Engineer: This site asks a binder to cover exposed hydrophobic side chains on helices while satisfying the charged and polar groups around them. The target is a sigma factor from Eubacteriales, possibly a single domain of it, and the binder is a nanobody.

Target sequence: MNREEEIRLVRKAVRGNPDAYGQLIRQYQEYLYRMAFLQMKNEQDALDLVGSVILKGYQNIKDLKNPEWFKTWICLHRRVPDPLCQNRVRRTVLRRVPHRRHRESLS

Starting nanobody: QVQLVESGGGLVQPGGRLRLSCAASGFTSRILVMQWYRQSPGTERELVAAILASGSGTDYGDSVKGRFTISRDNAKTTVYLEMNSLKPEDTATYYCSAWDLNDHYWGRGTQVTVSS

Analyst: All the structures and binding outcomes here are computed, not measured. Numbering runs sequentially along each chain, with no antibody scheme. Each mutation is made in the parent, the best design so far.

Engineer: The binder's His104, in CDR3, only grazes target Gly22. What does His104 to Tyr do to binding?

Analyst: It greatly strengthens predicted binding, and this design becomes the parent. Tyr104 lies against target Asp19, Gly22, Gln23 and Arg26 and hydrogen-bonds to the side chain and backbone of Asp19. Its longer reach probably lets it cover the helix and anchor its hydroxyl.

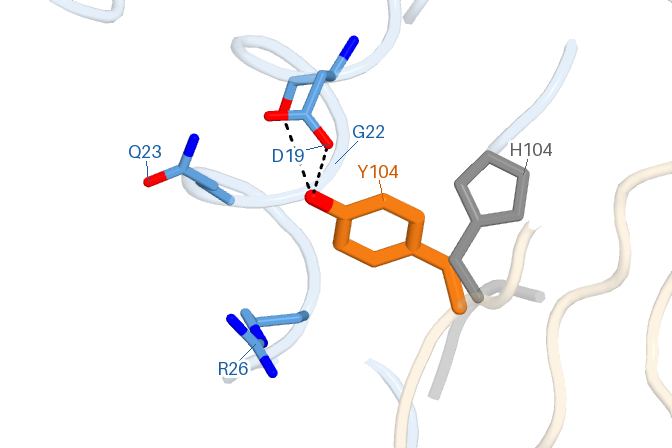
His104 to Tyr, with the old side chain gray, the new one orange, and target Asp19, Gly22, Gln23 and Arg26 blue. Throughout, dashed lines are the polar contacts of just the one model drawn; the text goes by what most predictions agree on, which may be fewer bonds.

Engineer: Leu32 in CDR1 touches target Gln29, Leu47 and Val50. Does Leu32 to Phe make a weaker binder?

Analyst: Yes, much weaker in the prediction. The ring reaches target Gly51 and Ile54 but leaves Gln29, and the binder's Tyr104 loses some packing. The extra bulk may shift the fit.

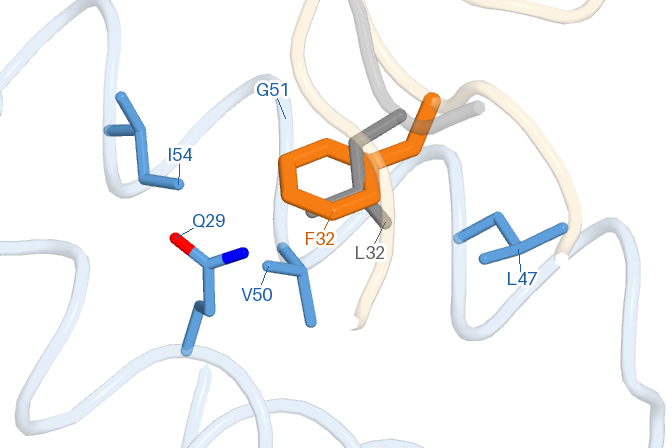
Leu32 to Phe, with target Gln29, Leu47, Val50, Gly51 and Ile54.

Engineer: The parent's Tyr104 hydrogen-bonds to target Asp19. How would you describe the impact of Tyr104 to Phe?

Analyst: Strongly negative, the predictions say. Phe104 touches only target Gly22. Since the only chemical difference is the hydroxyl, its bonds to Asp19 probably hold the ring in place.

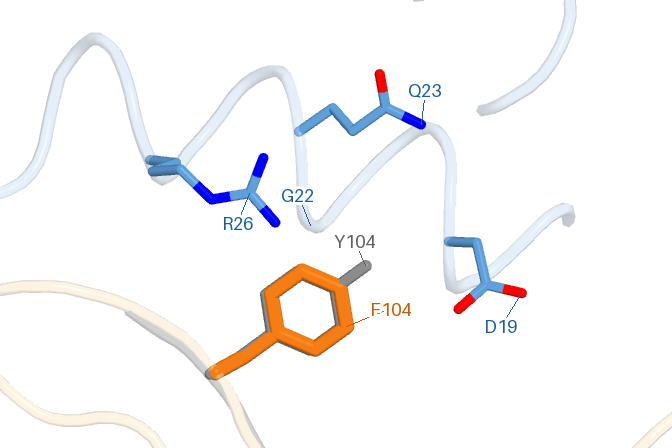
Tyr104 to Phe, the old binder laid onto the new pose, with target Asp19, Gly22, Gln23 and Arg26.

Engineer: Leu101 in CDR3 rests on target Tyr33 and Leu47. What does Leu101 to Ile do?

Analyst: Nothing notable; predicted binding holds steady, and the parent keeps Leu. Ile retains those partners and adds packing and a backbone hydrogen bond with target Glu30. Either branched hydrophobic side chain seems to serve.

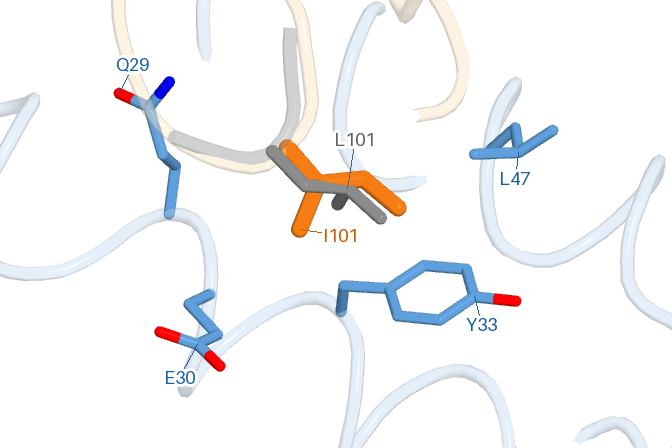
Leu101 to Ile, with target Gln29, Glu30, Tyr33 and Leu47.

Engineer: Asp103 in CDR3 forms a salt bridge with target Arg26 and a backbone hydrogen bond to Gln29. Does Asp103 to Ser weaken binding?

Analyst: Yes, computed binding is weaker. The backbone bond survives, but neutral serine cannot form the salt bridge, which likely explains the loss.

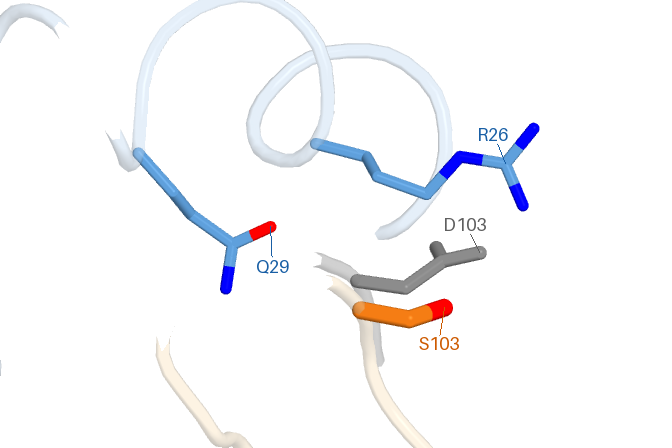
Asp103 to Ser, with target Arg26 and Gln29.

Engineer: Tyr104 spans target Asp19, Gly22, Gln23 and Arg26. What is the impact of Tyr104 to Gln?

Analyst: Very negative, as modelled. Gln merely brushes target Pro18 and Gly22 and makes no bond to Asp19. A flexible polar side chain apparently cannot replace a hydroxyl held out on a rigid ring.

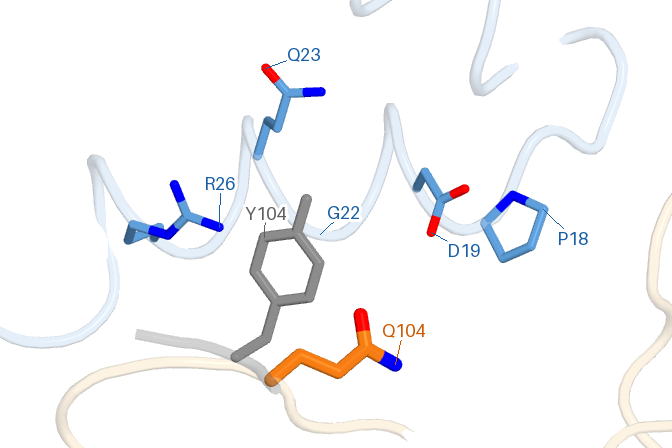
Tyr104 to Gln, with target Pro18, Asp19, Gly22, Gln23 and Arg26.

Engineer: What does Leu101 to Ala do, where the leucine covers target Tyr33 and Leu47?

Analyst: It sharply weakens predicted binding. The binder cannot be placed reliably, so there are no new contacts to interpret. A methyl group may be too small for that patch.

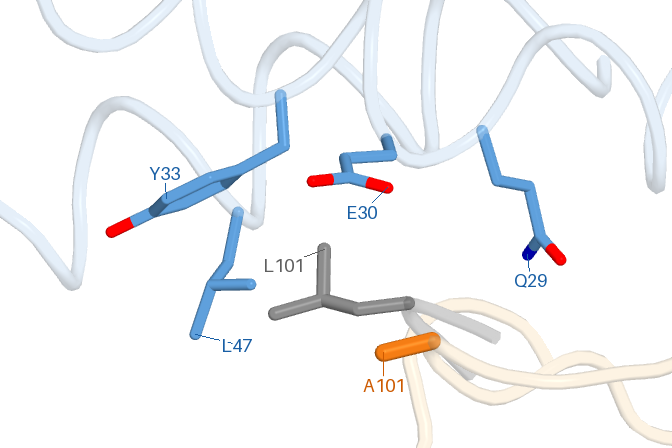
Leu101 to Ala, with target Gln29, Glu30, Tyr33 and Leu47.

Engineer: Leu52 in CDR2 sits against target Asp48 and Gly51. Does Leu52 to Tyr make a weaker binder?

Analyst: Yes, it is predicted to be far weaker. Tyr lies over target Gly51, Ser52 and Leu55, while the binder's Val33 and Gln35 lose hold of Leu55. The large ring probably disturbs its neighbors' packing.

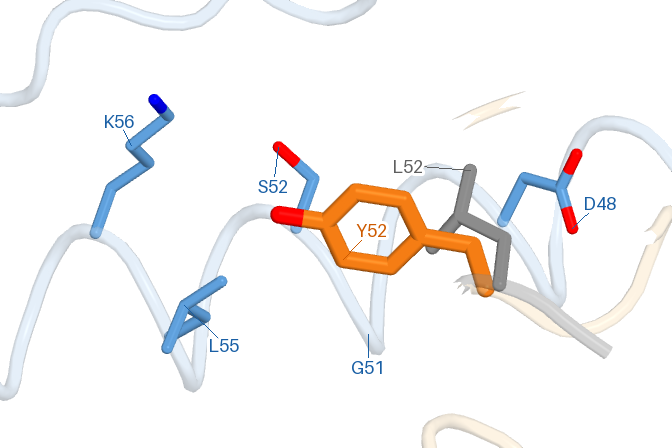
Leu52 to Tyr, the old binder laid onto the new pose, with target Asp48, Gly51, Ser52 and Leu55.

Engineer: Asp100 in CDR3 makes a backbone hydrogen bond to target Gln29. How would you describe the impact of Asp100 to Tyr?

Analyst: Strongly negative, by computation. That bond persists, though CDR1 loses contacts with target Gln29, Leu47 and Leu55. The aspartate may help shape CDR3, but its own contacts don't explain the result.

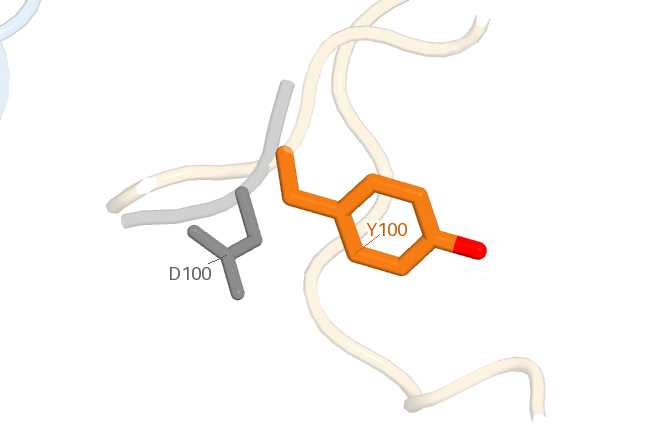
Asp100 to Tyr, with no target residue near enough to draw.

Engineer: Trp99 in CDR3 covers target Tyr21, Gly22, Ile25, Arg26, Gln29 and Ile54. What does Trp99 to Leu do?

Analyst: It greatly weakens modelled binding. Leu reaches only target Ile25 and Ile54, and the binder's Tyr104 loses its bonds to Asp19. An aromatic ring here may both cover the surface and support the loop.

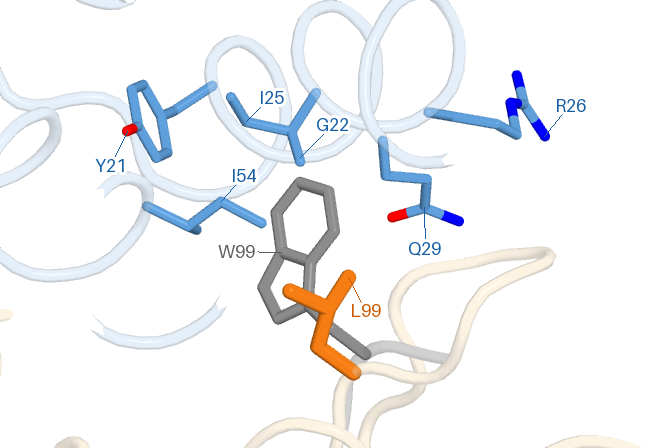
Trp99 to Leu, with target Tyr21, Gly22, Ile25, Arg26, Gln29 and Ile54.

Engineer: Ala50 in CDR2 touches target Leu55. Does Ala50 to Ser weaken binding?

Analyst: Yes, the predicted loss is large. Ser still meets Leu55, while the binder's Ser56 loses a hydrogen bond to target Asp48. Pressing a hydroxyl against a hydrophobic side chain is plausibly costly.

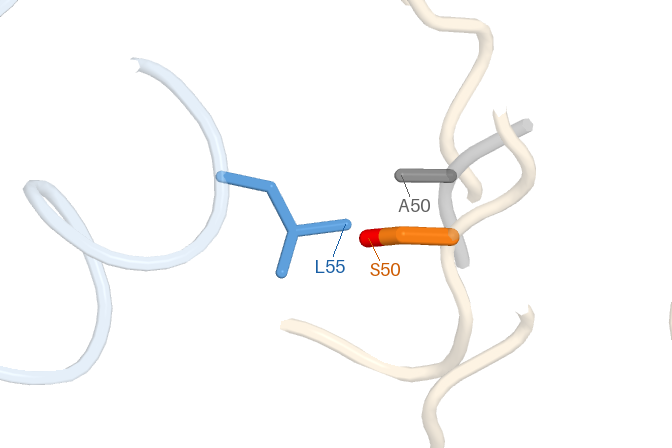
Ala50 to Ser, with target Leu55.

Engineer: Val33 in CDR1 also touches target Leu55. What is the impact of Val33 to Ile?

Analyst: Positive, the predictions say, so Ile33 joins Tyr104 in the parent. It keeps target Leu55 and reaches Gly51, although the binder's Gln35 leaves Leu55. The added carbon probably fills space over the glycine, which has no side chain.

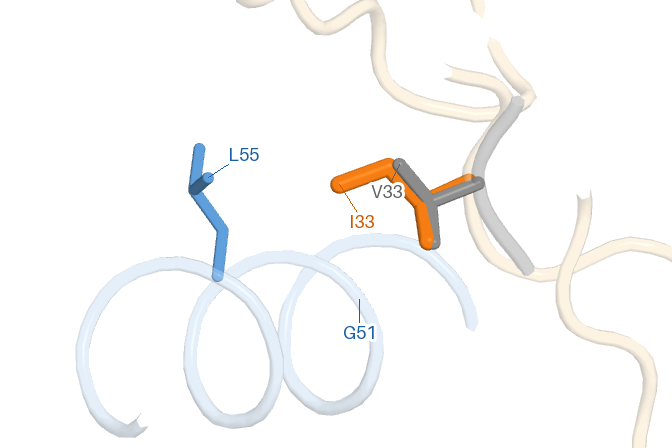
Val33 to Ile, with target Gly51 and Leu55.

Engineer: In this parent, Leu101 still rests on target Tyr33 and Leu47. What does Leu101 to Gly do?

Analyst: Predicted binding falls steeply, and no trustworthy arrangement of the complex emerges. As with alanine, lost hydrophobic cover is the likely cause, and glycine may also loosen the loop.

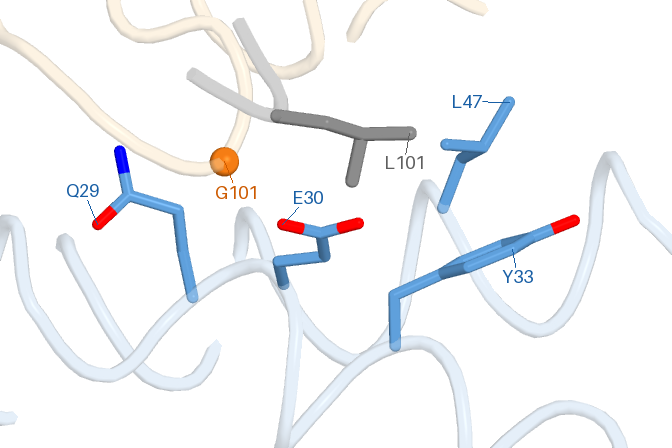
Leu101 to Gly, laid onto the earlier design's pose, with target Gln29, Glu30, Tyr33 and Leu47.

Engineer: Ile31 in CDR1 only skims target Leu47. Does Ile31 to Pro make a weaker binder?

Analyst: Yes, much weaker as modelled. Pro makes no lasting target contact, the binder's Arg30 loses its salt bridge to target Glu43, and its Ile33 leaves target Leu55. Proline's constrained backbone may distort CDR1.

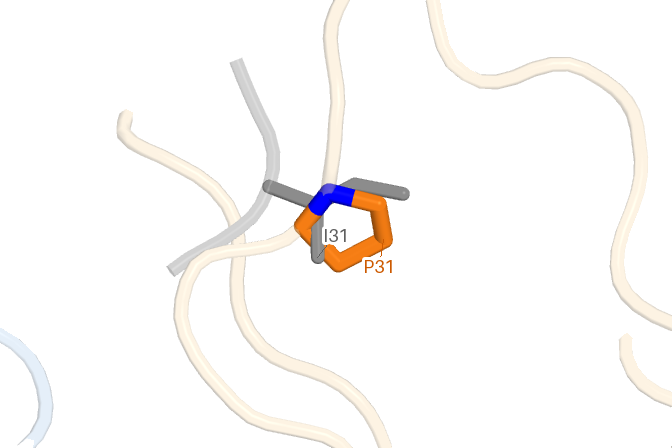
Ile31 to Pro, with no target residue near enough to draw.

Engineer: How would you describe Asp100 to Ser, at the residue with the backbone bond to target Gln29?

Analyst: Strongly negative in the prediction. That bond again survives, while the binder's Ser54 loses its backbone bond to target Asp48. With small and large replacements both faring badly, a structural role for the aspartate seems plausible, though unproven.

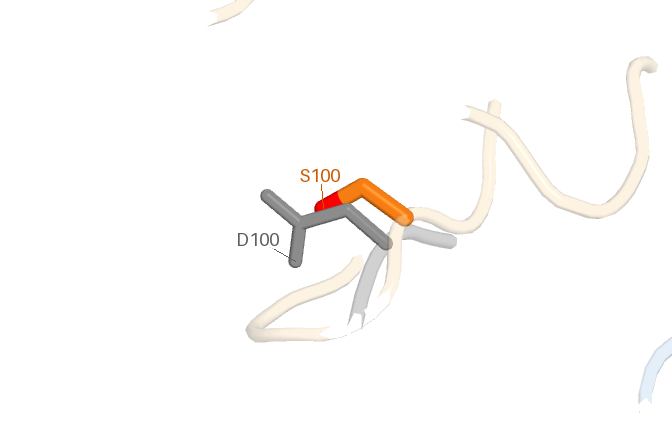
Asp100 to Ser, with no target residue near enough to draw.

Engineer: Tyr104 bonds to target Asp19 and now lies against Gly22 and Arg26. What does reverting Tyr104 to His do?

Analyst: It greatly weakens predicted binding. His hardly reaches target Pro18 and Gly22, and the Asp19 bonds vanish. Tyrosine's reach appears to matter with Ile33 present too.

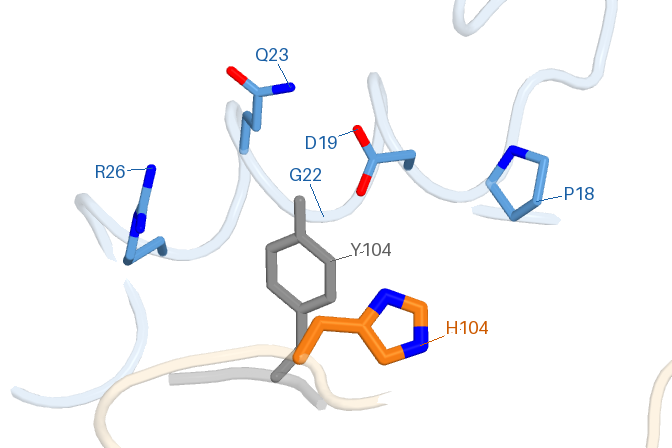
Tyr104 to His, with target Pro18, Asp19, Gly22, Gln23 and Arg26.

Engineer: The parent's Leu52 touches target Asp48, Gly51 and Ser52. Does Leu52 to Ser weaken binding?

Analyst: No, expected binding is about unchanged, and Leu stays. Ser touches only target Asp48, but the binder's Ala53 gains a backbone hydrogen bond to that residue, perhaps offsetting the lost packing.

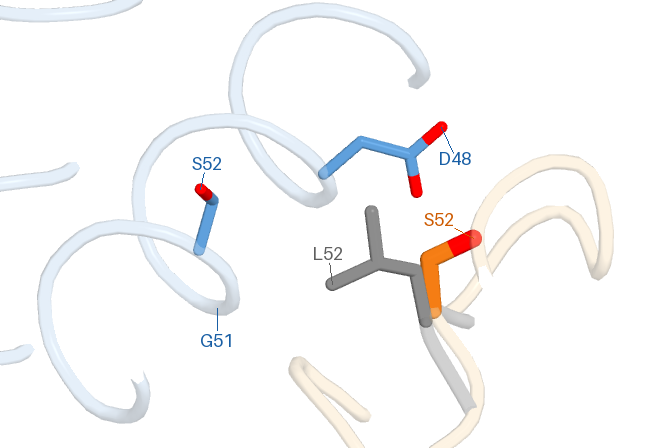
Leu52 to Ser, with target Asp48, Gly51 and Ser52.

Engineer: Trp99 still spreads over target Tyr21, Gly22, Ile25, Arg26, Gln29 and Ile54. What is the impact of Trp99 to Tyr?

Analyst: Positive, as computed, and this design becomes the parent. Tyr keeps only target Gly22, Ile25 and Ile54, so the contacts don't explain the gain. The smaller aromatic ring may simply fit more comfortably.

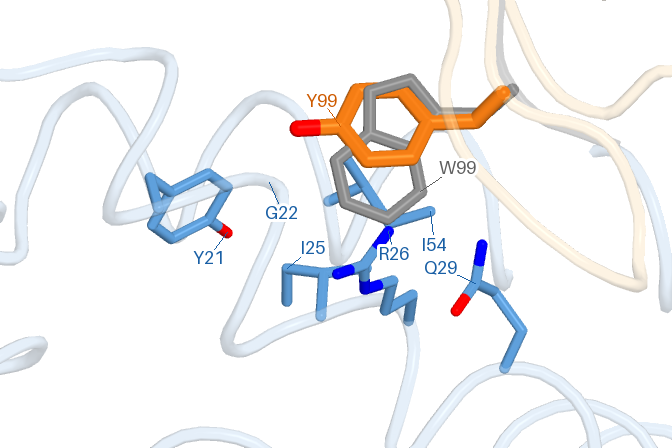
Trp99 to Tyr, with target Tyr21, Gly22, Ile25, Arg26, Gln29 and Ile54.

Engineer: With Tyr99 on target Gly22, Ile25 and Ile54, what does Tyr99 to Leu do?

Analyst: It sharply weakens predicted binding. Leu keeps the isoleucines but loses Gly22. The binder's Asp103 also loses its backbone bond to target Gln29, and its Tyr104 lets go of the target's Asp19 backbone, again suggesting that a ring here supports CDR3.

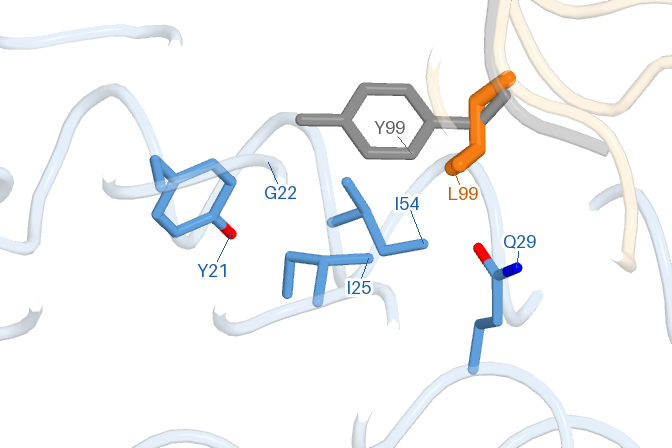
Tyr99 to Leu, with target Tyr21, Gly22, Ile25, Gln29 and Ile54.

Engineer: Which design is best overall?

Analyst: The one combining Val33 to Ile, Trp99 to Tyr and His104 to Tyr. It is predicted to bind far better than the starting nanobody, with a confidently modelled interface.

Final sequence: QVQLVESGGGLVQPGGRLRLSCAASGFTSRILIMQWYRQSPGTERELVAAILASGSGTDYGDSVKGRFTISRDNAKTTVYLEMNSLKPEDTATYYCSAYDLNDYYWGRGTQVTVSS

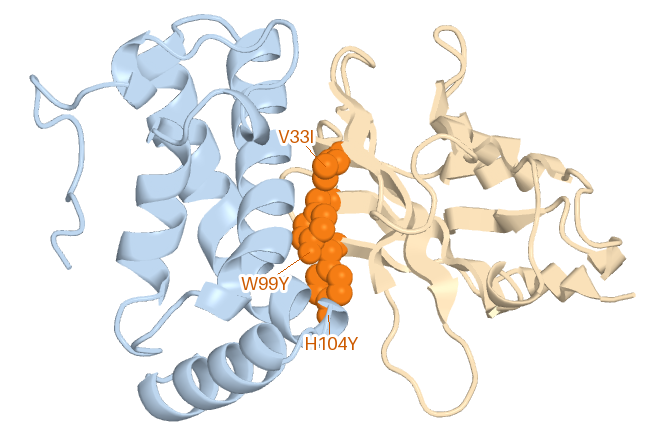
The whole final complex, with the target pale blue, the binder pale orange, and side chains that differ from the start as orange spheres.

Engineer: So what does this target want from a binder?

Analyst: In CDR3, the predictions favor tyrosine at 104 to hydrogen-bond with target Asp19, and an aromatic ring at 99, preferably tyrosine, over target Gly22, Ile25 and Ile54. They favor Leu or Ile at 101 against target Tyr33 and Leu47, aspartate at 103 opposite target Arg26, and aspartate at 100, possibly for loop shape.

Along the target helix from Leu47 to Leu55, they favor closely fitted aliphatic side chains: the binder's Leu32, Ile33 and Ala50. Binder position 52 tolerates Leu or Ser. They disfavor bulky rings at 32 and 52, a hydroxyl at 50, proline at 31, a tiny residue at 101, leucine at 99, and His, Phe or Gln in place of Tyr104.